The target is Hcp, the tube protein of the bacterial type VI secretion system.

Target sequence: MAVDMFLQIEGIAGDSTDSKHAKWIEILSYTHSIVQSSGGAASAQGTHAGGRADFSDFSLVKRLDSSSPTLIKFVCDAKPIPTITFELCRAMGEKTCFMKYILVDSIISSYRPSGHSQGEDMVPLEELSFRFGDIKFEYTPTDPRSGGKSGPAIKSGWSTIENKPL

Starting minibinder: SRDRLRLLRALARMHLRRLRREIAALPNPEPRYEVRNGGIVVTVRQGDRTFIHHIGNAGDDRDELRAAIRSS

Co-folded model of the target and the binder:
């Protein structure tokens, strides 16, 4: 399944021309990690049954685009960002966005220009990461044949500050 | 496009190399690699801790991701 990825940061415009994501930031890849300690004595002070969950910063790779100067300014200012939305969408068919991450009360924790480019695409790549207070997840099932929504969205979330579900 | 796909494959390999260096620094690592829609999930268990890493690429090809896991 081919996937397109789009990022919206409140107050920052990118170069996307996608009909549902006009002026969003186009994303090439992402990484994040979770470390879960098993339940028991080691996490007796936490509020979450079964242990403590630690999230890495949410990291993205993008092309240099119209958002880049403002992103750099936000890093330098440690500017608080109320909401960051990251969507994974089917590239073809109905182009349903089947996965959504919402990062709440975030800062841009790093910005790193990169020299990775290939072929005739001479636009430099950039690595960007966010530290967030809350993370929300939304999955929308899709019909494999049509690519359209096939059921209600399934949602969950976590507060990293309080170490508990939202 | 073919150039975009080539770039995405290079990014997947870069992420896997970076992650494998981190895993190799752990005592007695037991990593498990799974290919899912949108990328790779790597789970590493160590005693009472579980590390879960997500690597996602736009336009991924599941067979190419599996090959990248085997070759790195």
């Amino acid at each position: 399944m081919a996937v397109d990825m789009f990022l919206q940061i409140e107050g920052i415009a990118g170069d996307s021309t996608d009909s549902k994501h006009a002026k969003w930031i186009e994303i090439l890849s992402y990484t994040h990690s979770i470390v879960q300690s098993s339940g028991g004595a080691a996490s007796a002070q936490g509020t979450h049954a079964g242990g403590r969950a630690d999230f890495s910063d949410f990291s993205l790779v993008k092309r240099l685009d119209s958002s880049s100067p403002t992103l750099i300014k936000f890093v330098c200012d440690a500017k608080p960002i109320p909401t960051i939305t990251f969507e994974l969408c089917r590239a073809m068919g109905e182009k349903t966005c089947f996965m959504k991450y919402i990062l709440v009360d975030s800062i841009i924790s790093s910005y790193r220009p990169s020299g990775h480019s290939q072929g005739e695409d001479m636009v430099p790549l950039e690595e960007l990461s966010f530290r967030f207070g809350d993370i929300k997840f939304e999955y929308t099932p899709t019909d494999p044949r049509s690519g359209g929504k096939s059921g209600p969205a399934i949602k969950s979330g976590w507060s990293t500050i309080e170490n508990k579900p939202l | 496009s073919r150039d975009r796909l080539r770039l995405l494959r290079a990014l997947a390999r870069m992420h896997l190399r970076r992650l494998r260096r981190e895993i190799a620094a752990l005592p007695n690592p037991e990593p498990r690699y799974e290919v899912r829609n949108g990328g790779i999930v790597v789970t590493v268990r160590q005693g009472d801790r579980t590390f879960i890493h997500h690597i996602g690429n736009a336009g991924d090809d599941r067979d190419e991701l599996r090959a990248a896991i085997r070759s790195s």

All structures and effects on binding here are a model's predictions, presumably reasonable but not measured.

Binder Asn57, on strand 3, grazes the target's Met5, Leu28 and Ser29. Does Asn57Val improve or worsen binding?

It greatly improves predicted binding, and this variant becomes the current lead. Valine grazes the same residues, while binder His53 gains a hydrogen bond to target Ser33. A β-branched side chain may steady strand 3, whose backbone pairs with a target strand.

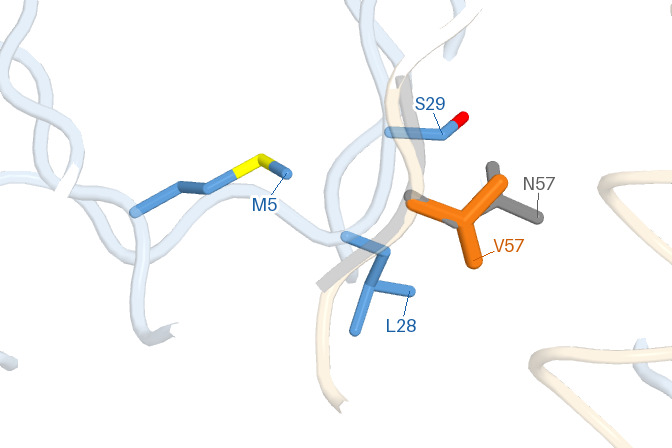
Asn57Val beside target Met5, Leu28 and Ser29, with the old side chain gray, the new one orange and target residues blue. Each close-up shows one of several predicted models, with close polar atoms joined by dashes; a bond that most other predictions lack is treated as absent in the text.

Val57 sits lightly against target Met5, Leu28 and Ser29. Does the Val57Gln variant bind more tightly or more loosely than the current lead?

More loosely, the model predicts. Glutamine also brushes target Val3, and binder Leu7 settles against target Leu125, but a flexible polar side chain probably supports the strand less well.

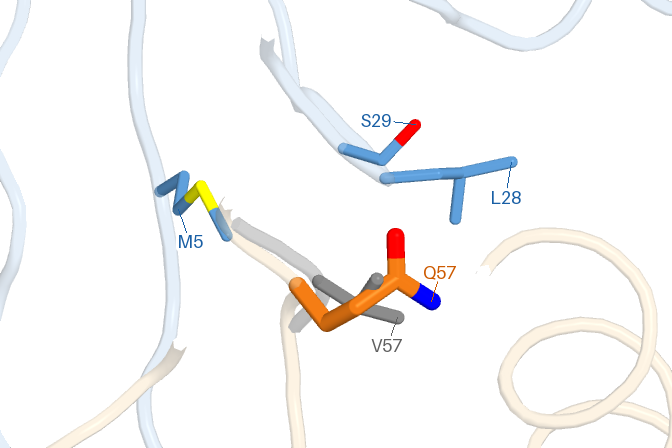
Val57Gln with target Met5, Leu28 and Ser29.

Binder Gly56, on strand 3, pairs its backbone with target Tyr30. Does Gly56Tyr hurt binding?

Yes, predicted binding suffers badly. Tyrosine keeps the pairing and presses on target Met5 and Tyr30, but the binder shifts. Although helix 1 gains contacts, binder His54 stops packing against target His32, and binder Gly59 loses its backbone hydrogen bond to target Val3. The ring apparently needs more room than this spot offers.

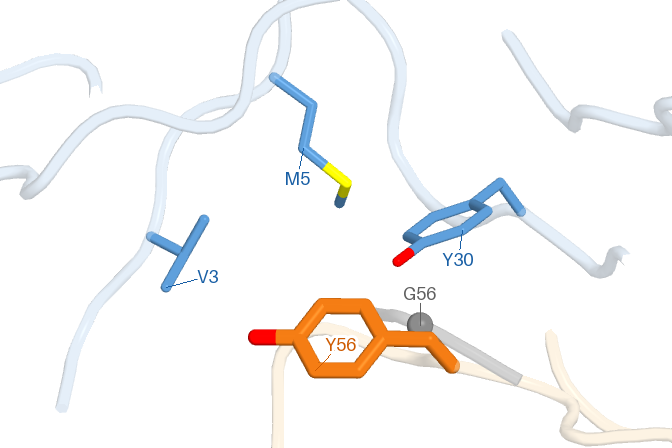
Gly56Tyr with target Val3, Met5 and Tyr30.

Binder Ile55, also on strand 3, rests against target Thr31. Is Ile55Arg better or worse for binding?

Far worse in the prediction. The binder cannot be placed reliably, so its new contacts are unknown. A long, charged side chain is probably a poor substitute for compact nonpolar packing against threonine.

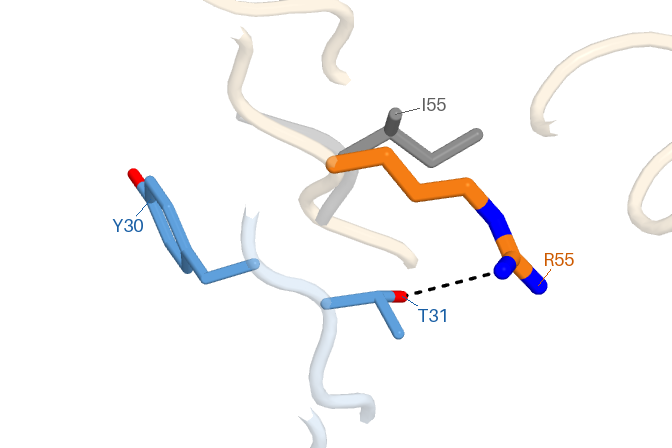
Ile55Arg with target Tyr30 and Thr31.

Binder Leu7, on helix 1, leans on target Gln118, and binder Val57 grazes target Met5, Leu28 and Ser29. Does Leu7Val+Val57Lys tighten or loosen binding?

It is predicted to loosen it greatly. Val7 just reaches target Leu125, Lys57 lies against target Ser29, and binder His53 loses its hydrogen bond to target Ser33. Losing valine at 57 may again unsettle the strand, though either mutation could be responsible.

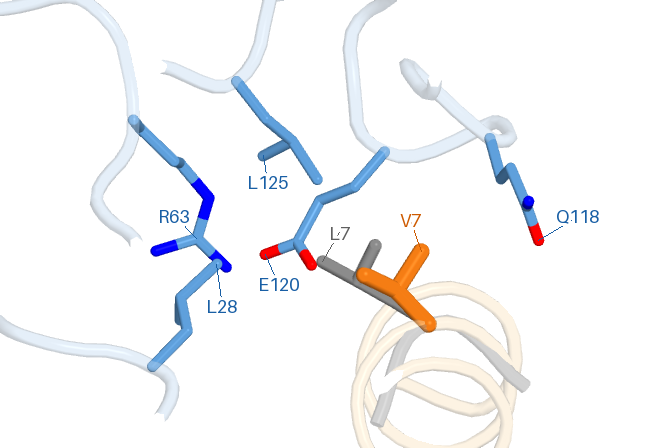
Leu7Val with target Leu28, Arg63, Gln118, Glu120 and Leu125.

Binder Leu8, on helix 1, brushes target Leu28. Would Leu8Asp harm binding?

Yes, modelled binding falls sharply. Aspartate brushes the same leucine, so contacts alone do not explain the drop. The likely cost is holding a charge beside a hydrophobic surface.

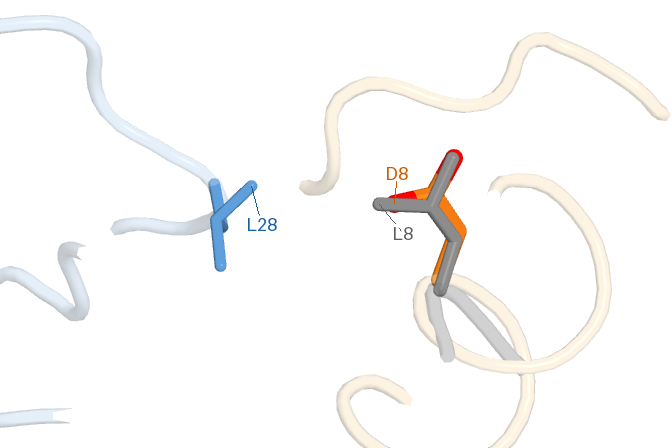
Leu8Asp next to target Leu28.

On strand 3, binder Ile52 pairs its backbone with target Ile34, while binder His53 packs against and hydrogen-bonds to target Ser33. Does Ile52Tyr+His53Leu improve or worsen binding?

It severely worsens predicted binding, leaving no trustworthy placement. Leucine's side chain cannot hydrogen-bond to serine, and tyrosine adds bulk, but their effects cannot be separated.

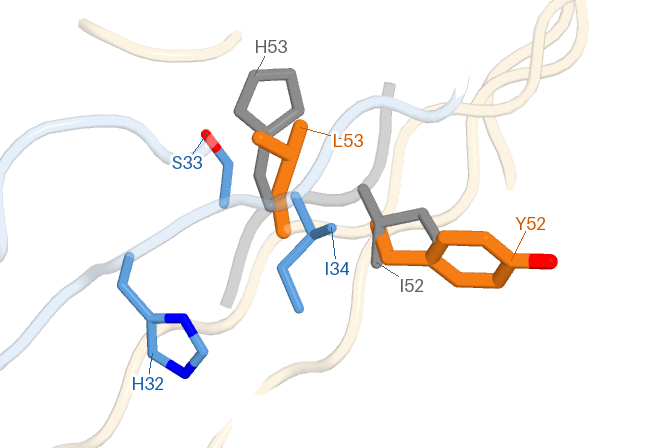
Ile52Tyr+His53Leu with target His32, Ser33 and Ile34.

Binder Arg4, on helix 1, forms a salt bridge with target Asp4, and binder Ile55 rests on target Thr31. Does Arg4Leu+Ile55Val bind more tightly or more loosely than the current lead?

It is expected to bind more loosely. Leu4 gives up the salt bridge for glancing contact with target Leu28, Arg63 and Met122, while Val55 stays on target Thr31. The lost charge pair, the smaller side chain at 55 or both may be to blame.

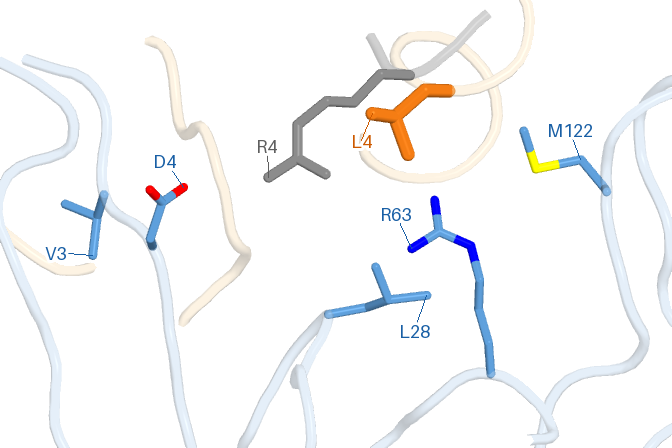
Arg4Leu with target Val3, Asp4, Leu28, Arg63 and Met122.

Binder Asp3, on helix 1, lies near another negative charge, target Glu120. Does Asp3Ala hurt binding?

No, it is predicted to be essentially neutral, and is not kept. Alanine skims target Glu120 and Asp121. Water may already screen the repulsion, leaving little to gain by removing it.

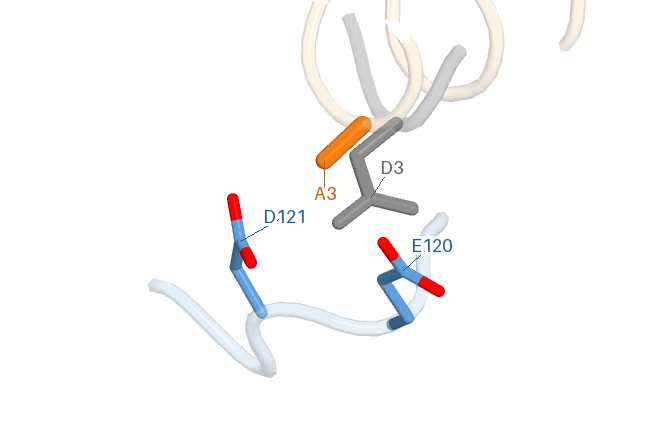
Asp3Ala with target Glu120 and Asp121.

Binder Ile55 sits on target Thr31, and binder Val57 grazes target Met5, Leu28 and Ser29. Is binding better or worse with Ile55Val+Val57Ala?

Much worse, according to the model, which finds no dependable arrangement for the complex. Trimming both side chains plausibly weakens packing and the strand together, though neither mutation is tested alone.

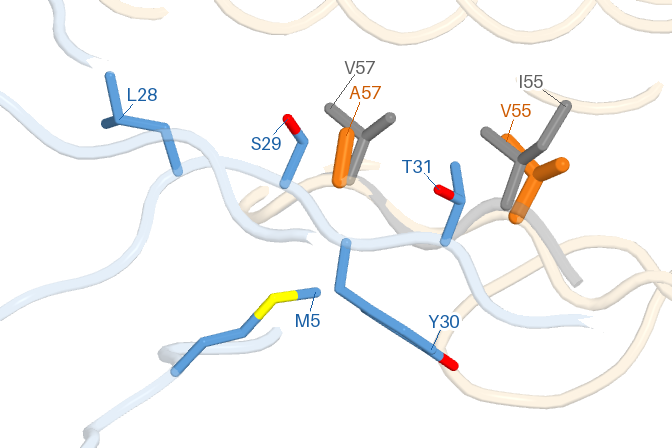
Ile55Val+Val57Ala with target Met5, Leu28, Ser29, Tyr30 and Thr31.

Binder Gly39, on strand 2, has no consistent target contact, while binder Phe51, on strand 3, lies against target Val35. Does Gly39Val+Phe51Ala tighten or loosen binding?

Predicted binding is much tighter, and both mutations join the current lead. Binder Val39 and His54 now pack against target Tyr30, and binder Leu7 against target Leu125, while Ala51 only skims target Ile34 and Val35. Covering the tyrosine ring is a plausible source of the gain, but removing the phenylalanine could also contribute.

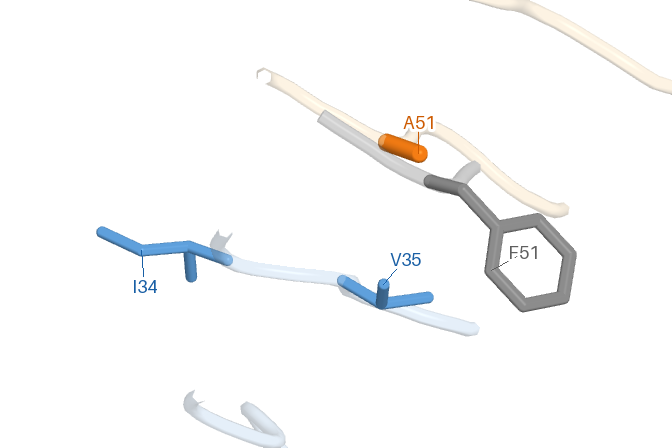
Phe51Ala with target Ile34 and Val35.

Binder Ile52 shares backbone hydrogen bonding with target Ile34, and binder Ile55 rests on target Thr31. Would Ile52Arg+Ile55Thr harm binding?

Yes, computed binding suffers. Both contacts survive and binder Asn37 meets target Tyr139, but binder His54 loses its packing against target Tyr30. One or both positions may prefer a nonpolar side chain.

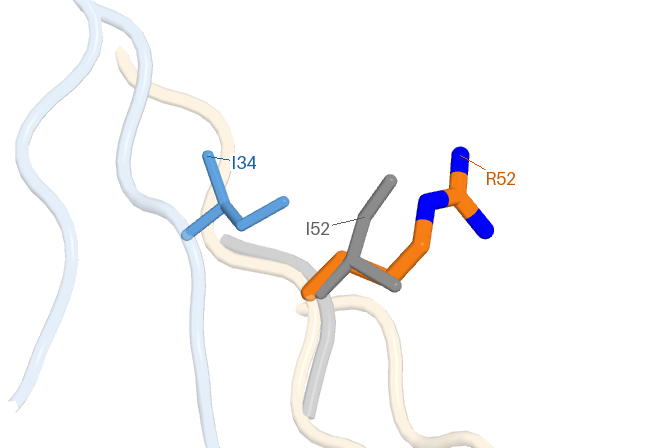
Ile52Arg next to target Ile34.

Binder Leu7 now lies against target Leu125. Does Leu7Met improve or worsen binding?

Neither; the prediction is neutral, so leucine stays. Methionine keeps that contact and adds target Leu28 and Arg63. Its longer reach may be offset by the cost of ordering a more flexible chain.

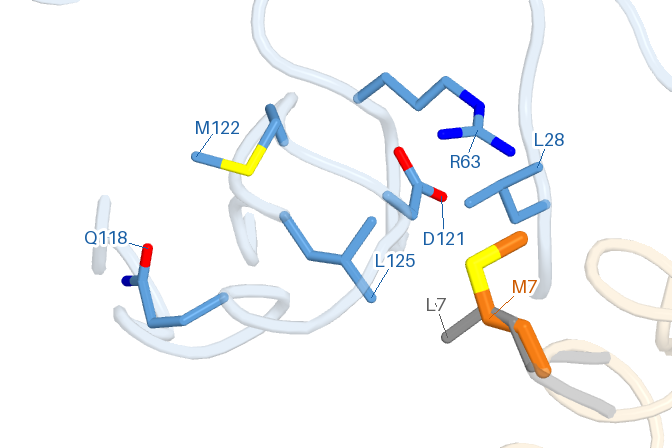
Leu7Met among target residues including Leu28, Arg63 and Leu125.

Binder His54 leans on target Tyr30 and pairs its backbone with target His32. Does the His54Tyr variant bind more tightly or more loosely than the current lead?

It is expected to bind about as well, and histidine stays. Tyrosine preserves both contacts and also packs against target His32. Either ring seems adequate on this aromatic patch.

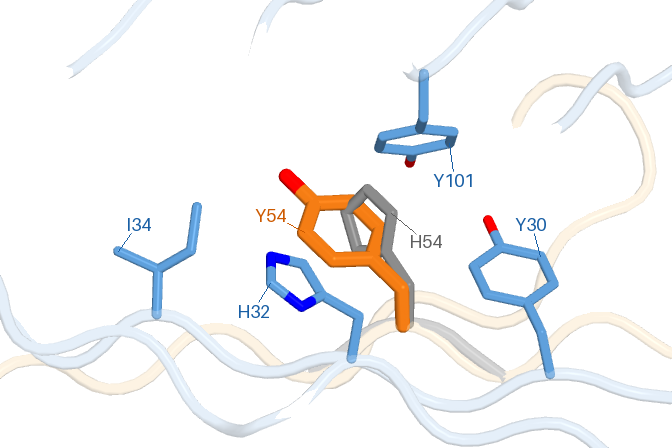
His54Tyr with target Tyr30, His32, Ile34 and Tyr101.

Binder Asp60, in a loop, brushes target Met1, Ala2 and Val3. Does Asp60Leu hurt binding?

No, it helps predicted binding and joins the current lead. Leucine only grazes target Met1 and Ala2, so the contacts offer little explanation. An uncharged side chain may better suit these nonpolar residues.

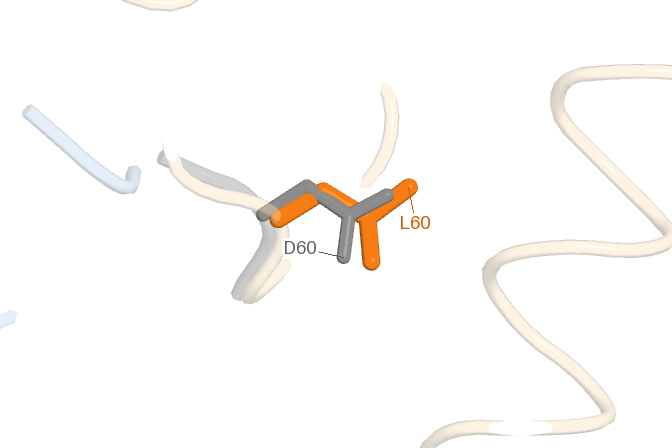
Asp60Leu, with no target residue near enough to be drawn.

Binder Met14, on helix 1, makes no lasting contact with the target. Is Met14Tyr better or worse for binding?

Neither, by the model's estimate, and methionine stays. Tyrosine hydrogen-bonds to target Glu127, which perhaps just replaces bonds both groups would make with water.

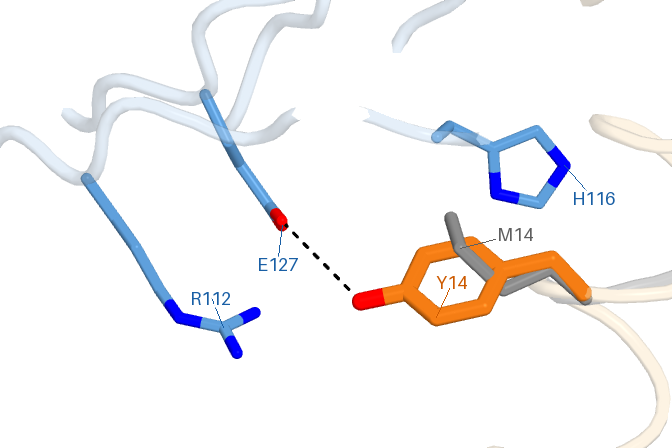
Met14Tyr with target Arg112, His116 and Glu127.

The best design overall is Gly39Val+Phe51Ala+Asn57Val+Asp60Leu, which has a confidently modelled interface and is predicted to bind far better than the start.

Its sequence: SRDRLRLLRALARMHLRRLRREIAALPNPEPRYEVRNGVIVVTVRQGDRTAIHHIGVAGLDRDELRAAIRSS

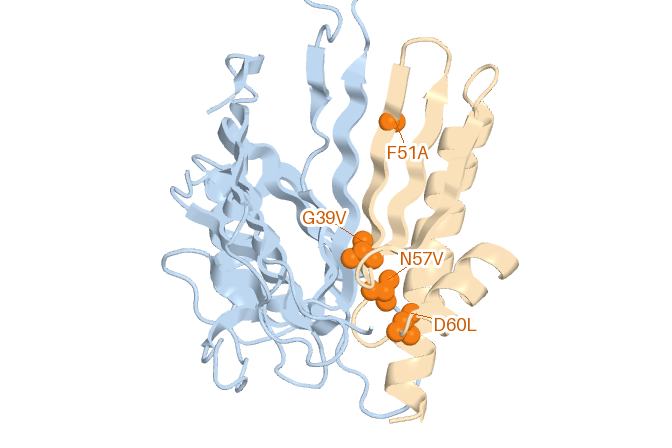
The final complex, with the target pale blue, the binder pale orange and side chains that differ from the start as orange spheres.

The predictions favor a binder that pairs backbone to backbone with Hcp, through binder Thr50, Ile52, His54 and Gly56 opposite target Gln36, Ile34, His32 and Tyr30. Along that binder strand they favor valine at 57, glycine at 56, isoleucine at 55 and histidine or tyrosine at 54, with Ile52 and His53 retained. Valine at 39, covering target Tyr30, does well together with alanine at 51, and leucine is preferred to aspartate at 60.

On helix 1, binder Leu7, Leu8 and Leu11 cover the hydrophobic patch around target Leu28, Val61 and Leu125, with methionine tolerated at 7. Binder His15 and Arg18 supply polar contacts to target Ser29 and Glu127, though positions 11, 15 and 18 are never varied. The predictions argue against charge at binder positions 8 and 55, bulk at 56 and polar side chains at 57, and an extra contact does not by itself improve modelled binding.